Engineer: The target is a putative thioesterase domain-containing protein from Streblomastix strix: MNNSVEAMRIANIEIQNEEQCIFCNVWIPIEPITNQHGSAFGGSIYSLALITGWSLISAELSDHLAVIQEANIKYKRPVIGPFLLAKCIVQRSSEEYSNILKLKNEKIKGKVNIEIKVYSVKAVIQDVNESTAEAEAIMTAKFHAAPCAFH

The starting design is a 91-residue minibinder: SKKLWEKYQKQIKNQIRGALEIAEAYKDDKKQHKILLLLGKKALMNLIYEIAMQIKDDEDLPEEYEELKKLVEKIFKMNTEEFYEFLKENA

The predicted pose of the binder on its target:
Amino acid sequence: MNNSVEAMRIANIEIQNEEQCIFCNVWIPIEPITNQHGSAFGGSIYSLALITGWSLISAELSDHLAVIQEANIKYKRPVIGPFLLAKCIVQRSSEEYSNILKLKNEKIKGKVNIEIKVYSVKAVIQDVNESTAEAEAIMTAKFHAAPCAFH
Amino acid sequence: SKKLWEKYQKQIKNQIRGALEIAEAYKDDKKQHKILLLLGKKALMNLIYEIAMQIKDDEDLPEEYEELKKLVEKIFKMNTEEFYEFLKENA
């Protein structure tokens, strides 16, 4: 995980806990990961999405350790940059958020299912409105999260 | 088993160095520095935990297993500033 973060050269990262949702945004430049056609390698998009989802879970479940169990990614359109934004958002009204709260409050192990969307953006501070922007790639991921204890 | 343990120690050391490099790159951006230290801490704990689970039942490495358990518990209790100092001391 850490070596993949280092290789991506994160340009900006934002993790927020807001009234309606929690989210993590990760921006990276496309240039170091561009294929010969001027778009990002699929493997780099996959890794960026995983790190973004992992980062949100790790921040929200501070007393847990999380590892990826399953992931599926759909590449809808080439990501041409100049920056990639990966966005993982969990609405507080969702079943996913209720599950995260259960794991957190009961201090138990479990699975966390989340969605991560990847966009082309022009600046490292440019966010997107999920209701109007179309993602270039979408990952669904299942993480296993367990409380950090040896007993 | 000596070679296996040396491999794991190198793996942990490389993770520490990587986390330090990232934290140093953002030392002048307090918000990102703190976030990246938190994430680096969790990543290092995951690595050490995974190694511990791989050697848990190895009769040749019982003291090493206990060392890793203590290390994870120690790191878990660190705040951001303590973890940054830990990285600098152990890189």

Where do they meet?

Analyst: The binder's second helix lies across the target's Ile13, Trp54, Ser58 and Leu65. Its first helix reaches the target's Val5 and Ile10, and its third meets Asp63, Cys148 and Phe150. All structures and binding outcomes here are computed from modelled complexes rather than measured.

Engineer: What about the binder's Ala19 to Tyr with Tyr65 to Phe? Ala19 makes no lasting contact, and Tyr65 grazes the target's Phe150.

Analyst: The pair is predicted to be strongly deleterious, and the variant has no reliable placement on the target. A bulky ring at 19 might disturb the binder's fold, or Tyr65's hydroxyl might matter. The starting design remains the current lead.

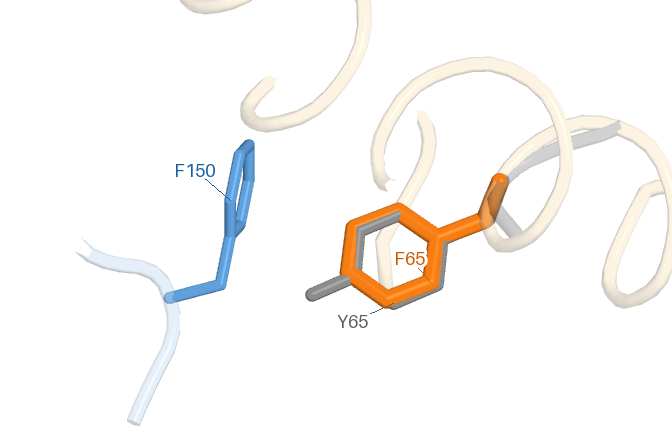
Tyr65 to Phe near the target's Phe150, laid onto the earlier pose, with the old side chain gray, the new one orange and target residues blue. Throughout, dashed lines are the polar contacts of just the one model drawn; the text goes by what most predictions agree on, which may be fewer bonds.

Engineer: And Gly18 to Ala with Leu38 to Phe? Gly18 is off the interface, while Leu38 rests on the target's Ala59.

Analyst: This variant is predicted to bind more tightly and becomes the current lead. Ala18 touches the target's Glu6, and Phe38 spreads over Ser58, Ala59 and Ser62. Alanine favors helices more than glycine does, and the ring covers more surface, so either could contribute.

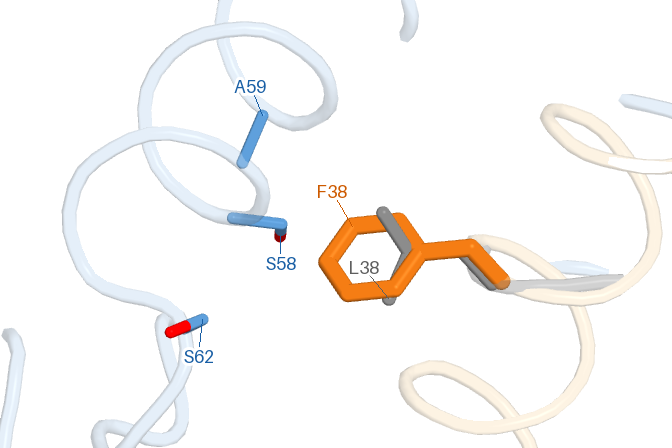
Leu38 to Phe beside the target's Ser58, Ala59 and Ser62.

Engineer: How does Tyr65 to Met with Phe76 to Thr fare? Tyr65 skims the target's Phe150, and Phe76 lies against its Asp63 and Cys148.

Analyst: The modelled interaction gets weaker. Neither new residue holds a contact, and the binder's Gln32 loses its hydrogen bond to the target's Asn12. Threonine is probably too short to replace the ring, though Met65 may share the cost.

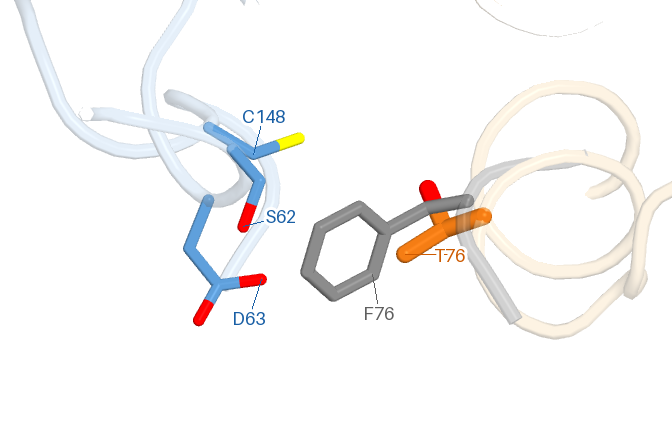
Phe76 to Thr near the target's Ser62, Asp63 and Cys148.

Engineer: Suppose the only mutation is Phe76 to His, at that same Asp63 and Cys148 patch.

Analyst: That is predicted to boost binding, and it joins the current lead. His76 keeps both contacts and adds a hydrogen bond to Asp63. A flat ring with a donor nitrogen plausibly suits a carboxylate neighbor better than a wholly nonpolar ring does.

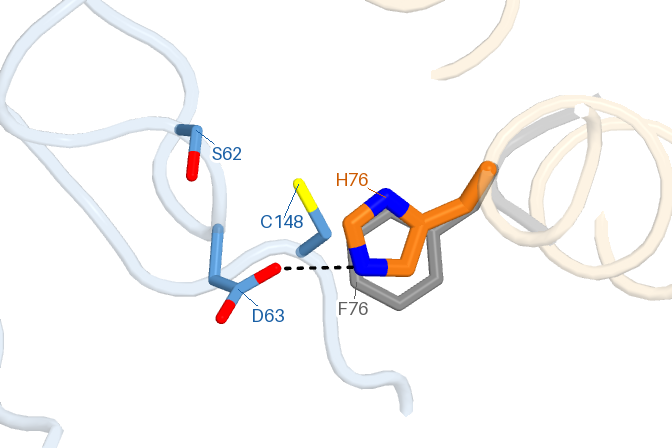
Phe76 to His beside the target's Ser62, Asp63 and Cys148.

Engineer: What of Tyr26 to Val with Ile35 to Met? Tyr26 hydrogen-bonds to the backbone of the target's Ile10, and Ile35 nestles against its Ile13 and Ile15.

Analyst: The variant comes out behind in the prediction. Met35 keeps both isoleucine contacts, but Val26 no longer engages the target. Valine's short side chain cannot hydrogen-bond, which makes it the likelier cause.

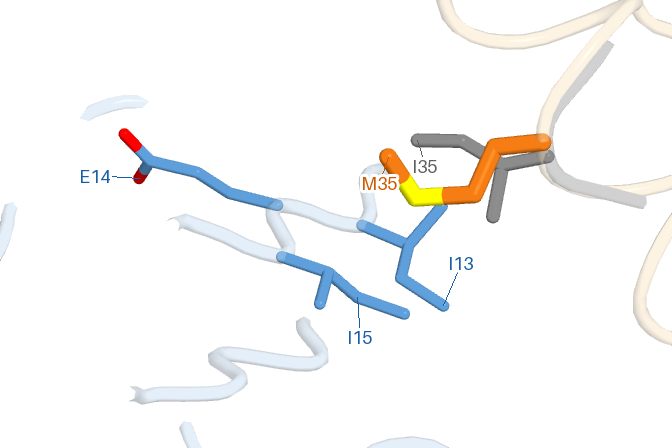
Ile35 to Met beside the target's Ile13, Glu14 and Ile15.

Engineer: Take Leu36 to Phe with Ala43 to Gly. Leu36 brushes the target's Val5 and Ile10, and Ala43 touches its Asn2 and Trp54.

Analyst: Together they are predicted to be neutral, so neither is kept. Phe36 settles against Ile10 and Ile13, while Gly43 hardly reaches Trp54. The binder's Ile22 and Ile35 also lose contact with the target's Glu6 and Ile15, respectively, so gains and losses may cancel.

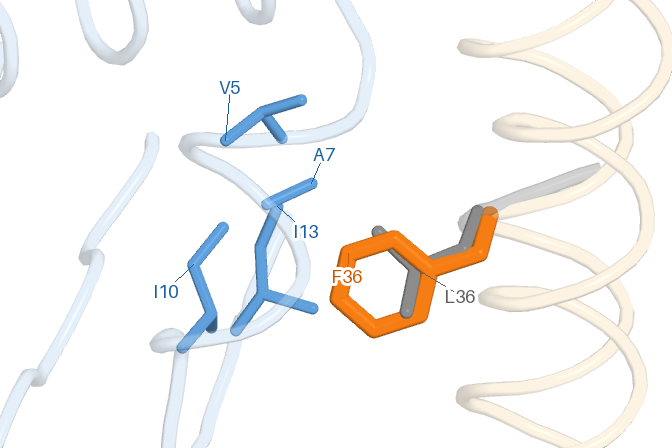
Leu36 to Phe near the target's Val5, Ala7, Ile10 and Ile13.

Engineer: How about Leu39 to Trp with His76 to Arg? Leu39 sits against the target's Trp54 and Ser55, and His76 hydrogen-bonds to its Asp63.

Analyst: These are predicted to diminish binding sharply, and no dependable bound arrangement emerges. Tryptophan may be too large for a site in the middle of the interface, but the histidine is gone too, so the cause is uncertain.

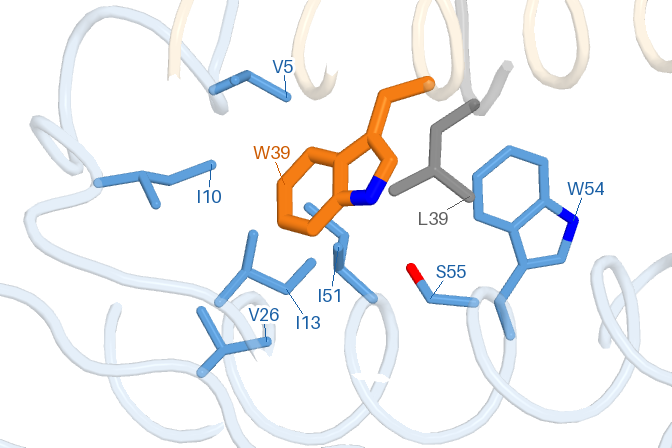
Leu39 to Trp among target residues including Ile10, Ile13, Ile51, Trp54 and Ser55.

Engineer: Consider Tyr26 to Lys with Asp57 to His. Tyr26 has that backbone bond to the target's Ile10, and Asp57 has no regular partner on the target.

Analyst: This variant comes out ahead in the prediction and becomes the current lead. Lys26 hydrogen-bonds to the backbone of the target's Ala11, while His57 stays off the interface. The binder's Gln32 gains a bond to Ile13's backbone, Ile22 trades Glu6 for Met8, and Ile35 leaves Ile15. A long, flexible donor may let this end settle better, though His57 could help indirectly.

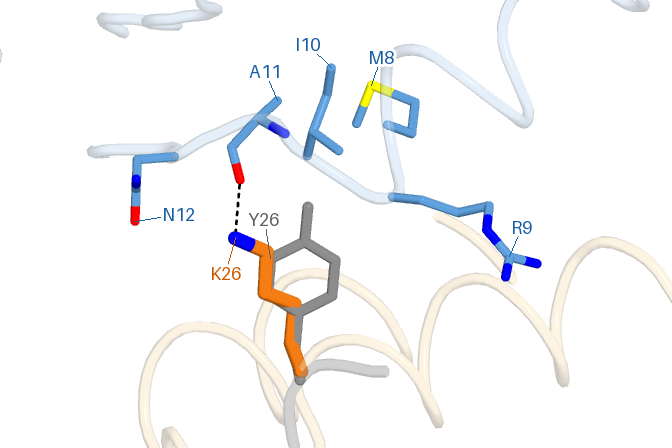
Tyr26 to Lys beside the target's Met8 through Asn12.

Engineer: What does Tyr49 to Glu do? The tyrosine lies against the target's Leu65 and Phe150.

Analyst: It is predicted to bind more weakly. Glu49 still touches both and adds contact with the target's Ala149, including a backbone hydrogen bond. Even so, replacing a ring with a carboxylate among nonpolar side chains probably costs more in shed water than the new bond repays.

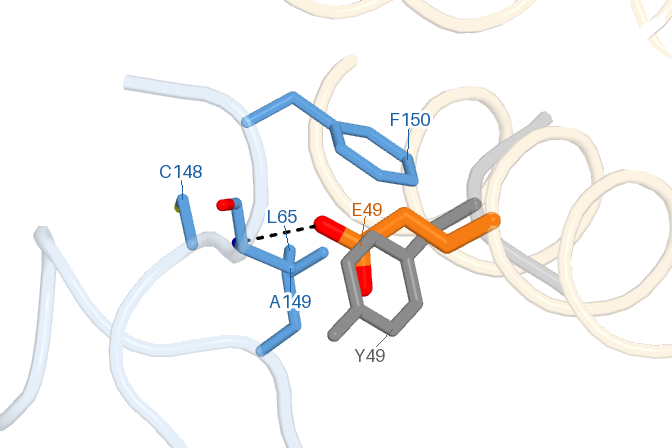
Tyr49 to Glu near the target's Leu65, Cys148, Ala149 and Phe150.

Engineer: And Glu21 to Arg with Glu73 to Trp? Glu21 only grazes the target's Arg9, as Glu73 does its Phe150.

Analyst: The modelled interaction is essentially unchanged, and the current lead stays. Arg21 forms a salt bridge with the target's Glu6, and Trp73 leans on Phe150. Both look attractive, but contacts at the rim, where water competes, may be worth little.

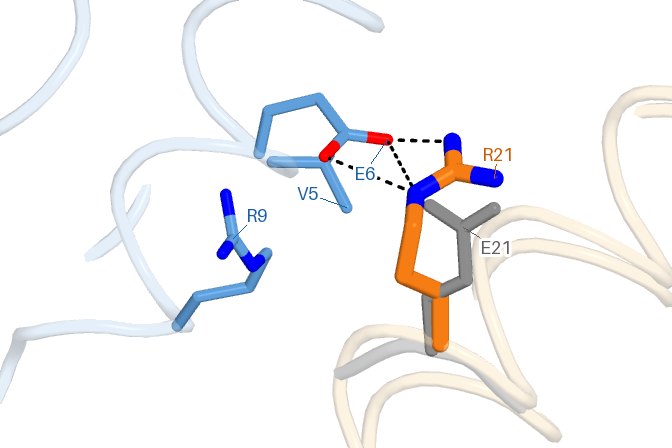
Glu21 to Arg near the target's Val5, Glu6 and Arg9.

Engineer: What if Ala43 to Gly comes with Ile75 to Leu? Ala43 touches the target's Trp54, and Ile75 is away from the interface.

Analyst: The effect is predicted to be neutral, and neither carries forward. Gly43 keeps only a faint touch on Trp54, and Leu75 stays clear of the target. As in the earlier glycine variant, the alanine's methyl seems dispensable.

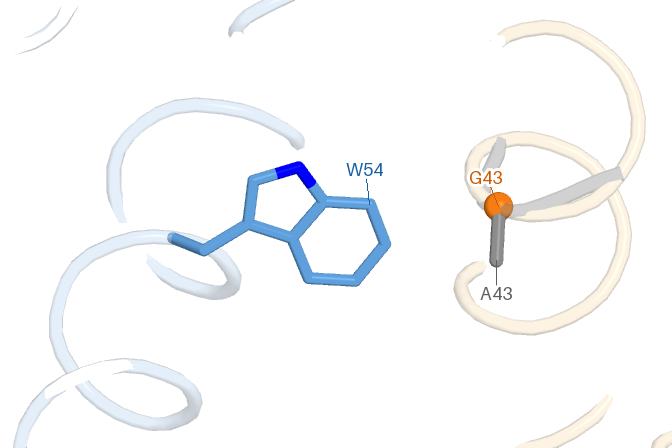
Ala43 to Gly beside the target's Trp54.

Engineer: Where does Phe38 to Met with His76 to Met land? Phe38 covers the target's Ser58, Ala59 and Ser62, and His76 engages its Asp63 and Cys148.

Analyst: About level with the current lead in the prediction, so it is not adopted. Met38 keeps only Ala59 and Met76 only Cys148. New contacts elsewhere may compensate, including a bond from the binder's Lys42 to the backbone of the target's Leu61. The Asp63 hydrogen bond thus appears helpful without being essential.

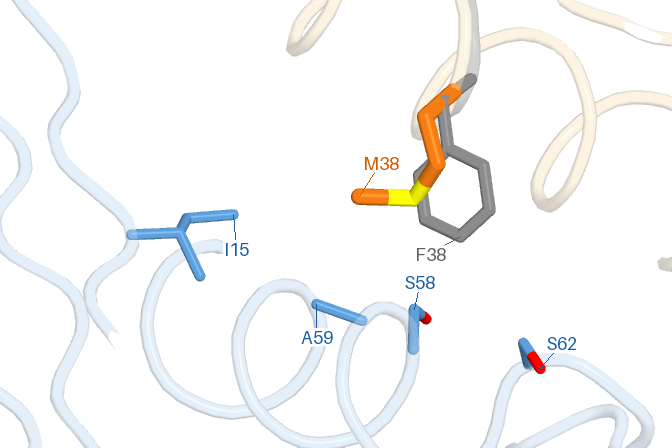
Phe38 to Met near the target's Ile15, Ser58, Ala59 and Ser62.

Engineer: How does Tyr49 to His with Glu73 to Lys compare? Tyr49 rests on the target's Leu65 and Phe150, and Glu73 just brushes Phe150.

Analyst: Predicted binding hardly moves, so the current lead holds. His49 keeps both contacts, Lys73 makes none that last, and the binder's His76 packs less against Asp63. Set beside the glutamate result, this suggests that position 49 suits a ring that can stay uncharged.

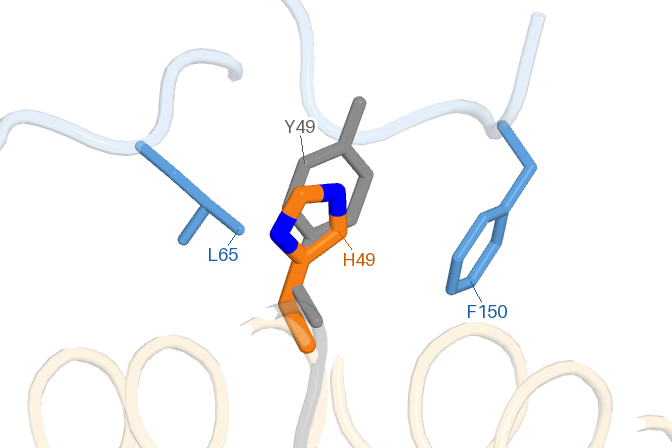
Tyr49 to His beside the target's Leu65 and Phe150.

Engineer: What happens with Gln32 to Met and Lys42 to Trp? Gln32 touches the target's Asn12 and bonds to Ile13's backbone. Lys42 runs along its Trp54 and Ser58 and bonds to the backbone of Ser62 and His64.

Analyst: The pair is predicted to be severely deleterious, leaving no credible bound position. Methionine lacks glutamine's amide, and bulky tryptophan is unlikely to mimic a slender chain whose amine reaches backbone carbonyls. Either loss could be responsible.

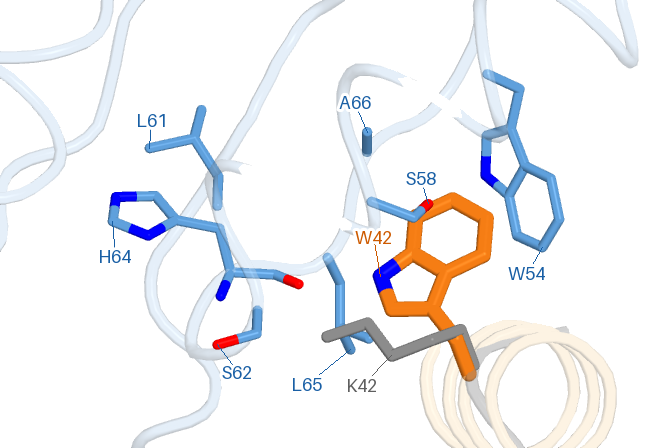
Lys42 to Trp, laid onto the earlier pose, near the target's Trp54, Ser58 and Leu61 through Ala66, with Ser62 and His64 among the residues drawn.

Engineer: And Lys42 to His with His76 to Thr? Lys42 makes those same backbone bonds, and His76 meets the target's Asp63 and Cys148.

Analyst: The modelled interaction gets much weaker. His42 retains Trp54 and the Ser62 bond but loses Ser58 and His64, while Thr76 scarcely reaches Cys148. The binder's Met45 also slips off Cys148. Shortening both side chains probably loosens the hold on this target loop from both sides.

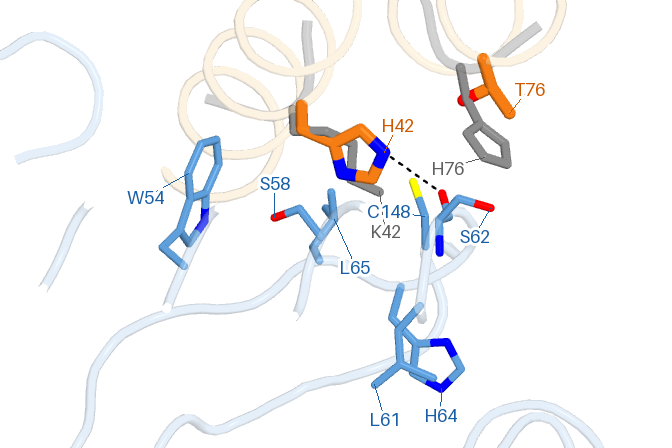
Lys42 to His and His76 to Thr near target residues including Trp54, Ser62, His64 and Cys148.

Engineer: What about Ala25 to Tyr with His76 to Arg? Ala25 skims the target's Arg9, and His76 again starts against its Asp63 and Cys148.

Analyst: This variant is predicted to bind more weakly. Tyr25 only brushes Arg9 and Ile10. Arg76 forms no salt bridge with Asp63 and hardly meets Cys148, which the binder's Met45 loses too. Fit may matter more than charge at 76, though Tyr25 could also contribute.

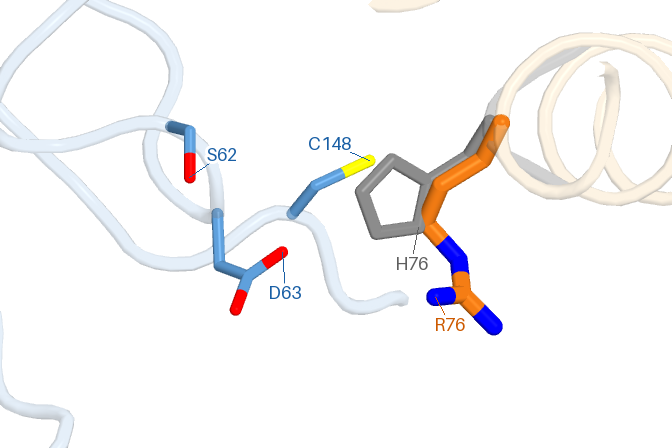
His76 to Arg near the target's Ser62, Asp63 and Cys148.

Engineer: Then Glu21 to Met with Tyr65 to Phe? They lightly touch the target's Arg9 and Phe150, respectively.

Analyst: The variant falls far behind in the prediction. Met21 has no stable contact, while Phe65 sits against Phe150. The binder's Gln32 loses its bond to Ile13's backbone, and Ile22 shifts from Met8 to Glu6. These contacts don't explain so large a drop. Every variant replacing Tyr65 fares worse in the predictions, though always alongside another mutation.

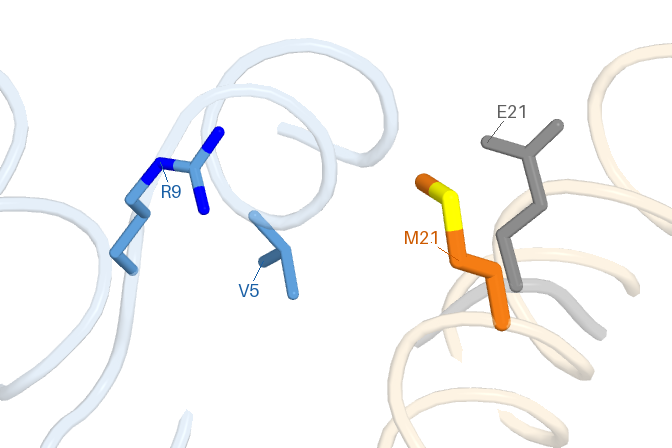
Glu21 to Met near the target's Val5 and Arg9.

Engineer: Which design is best overall?

Analyst: The one carrying Gly18 to Ala, Tyr26 to Lys, Leu38 to Phe, Asp57 to His and Phe76 to His. It is predicted to bind far more tightly than the start, with a confidently modelled interface: SKKLWEKYQKQIKNQIRAALEIAEAKKDDKKQHKILLFLGKKALMNLIYEIAMQIKHDEDLPEEYEELKKLVEKIHKMNTEEFYEFLKENA

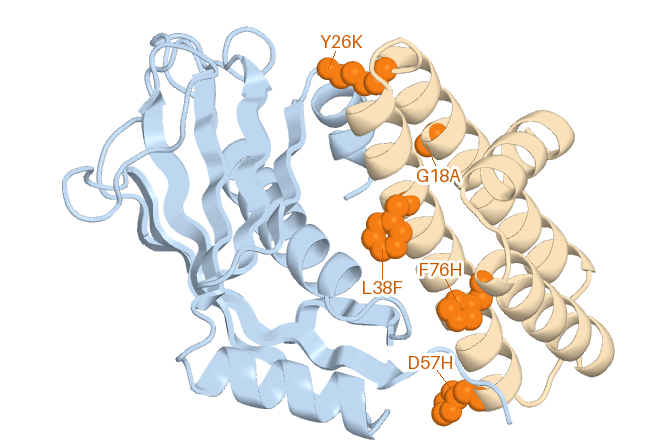
The whole final complex, with the target pale blue, the binder pale orange and side chains that differ from the start as orange spheres.

Engineer: So what does this target want from a binder?

Analyst: The predictions favor a nonpolar core bordered by hydrogen bonds to the target's backbone. The binder's Leu39 meets the target's Trp54, Phe38 covers Ala59, and Met45 and a ring at 49 lie against Leu65. Around that core, they favor long donors: Lys26 to the target's Ala11, Gln32 to Ile13, and Lys42 to Ser62 and His64. The binder's Asn46, never varied, adds a bond to Ala66. At 76, histidine beside Asp63 and Cys148 is the clearest single gain, although methionine is tolerated together with Met38.

The predictions disfavor glutamate at 49 and, less certainly because the mutations come in pairs, valine at 26, tryptophan at 39, rings at 42, threonine or arginine at 76, and replacing Tyr65. Extra contacts at the rim, even a salt bridge, bring no clear predicted gain.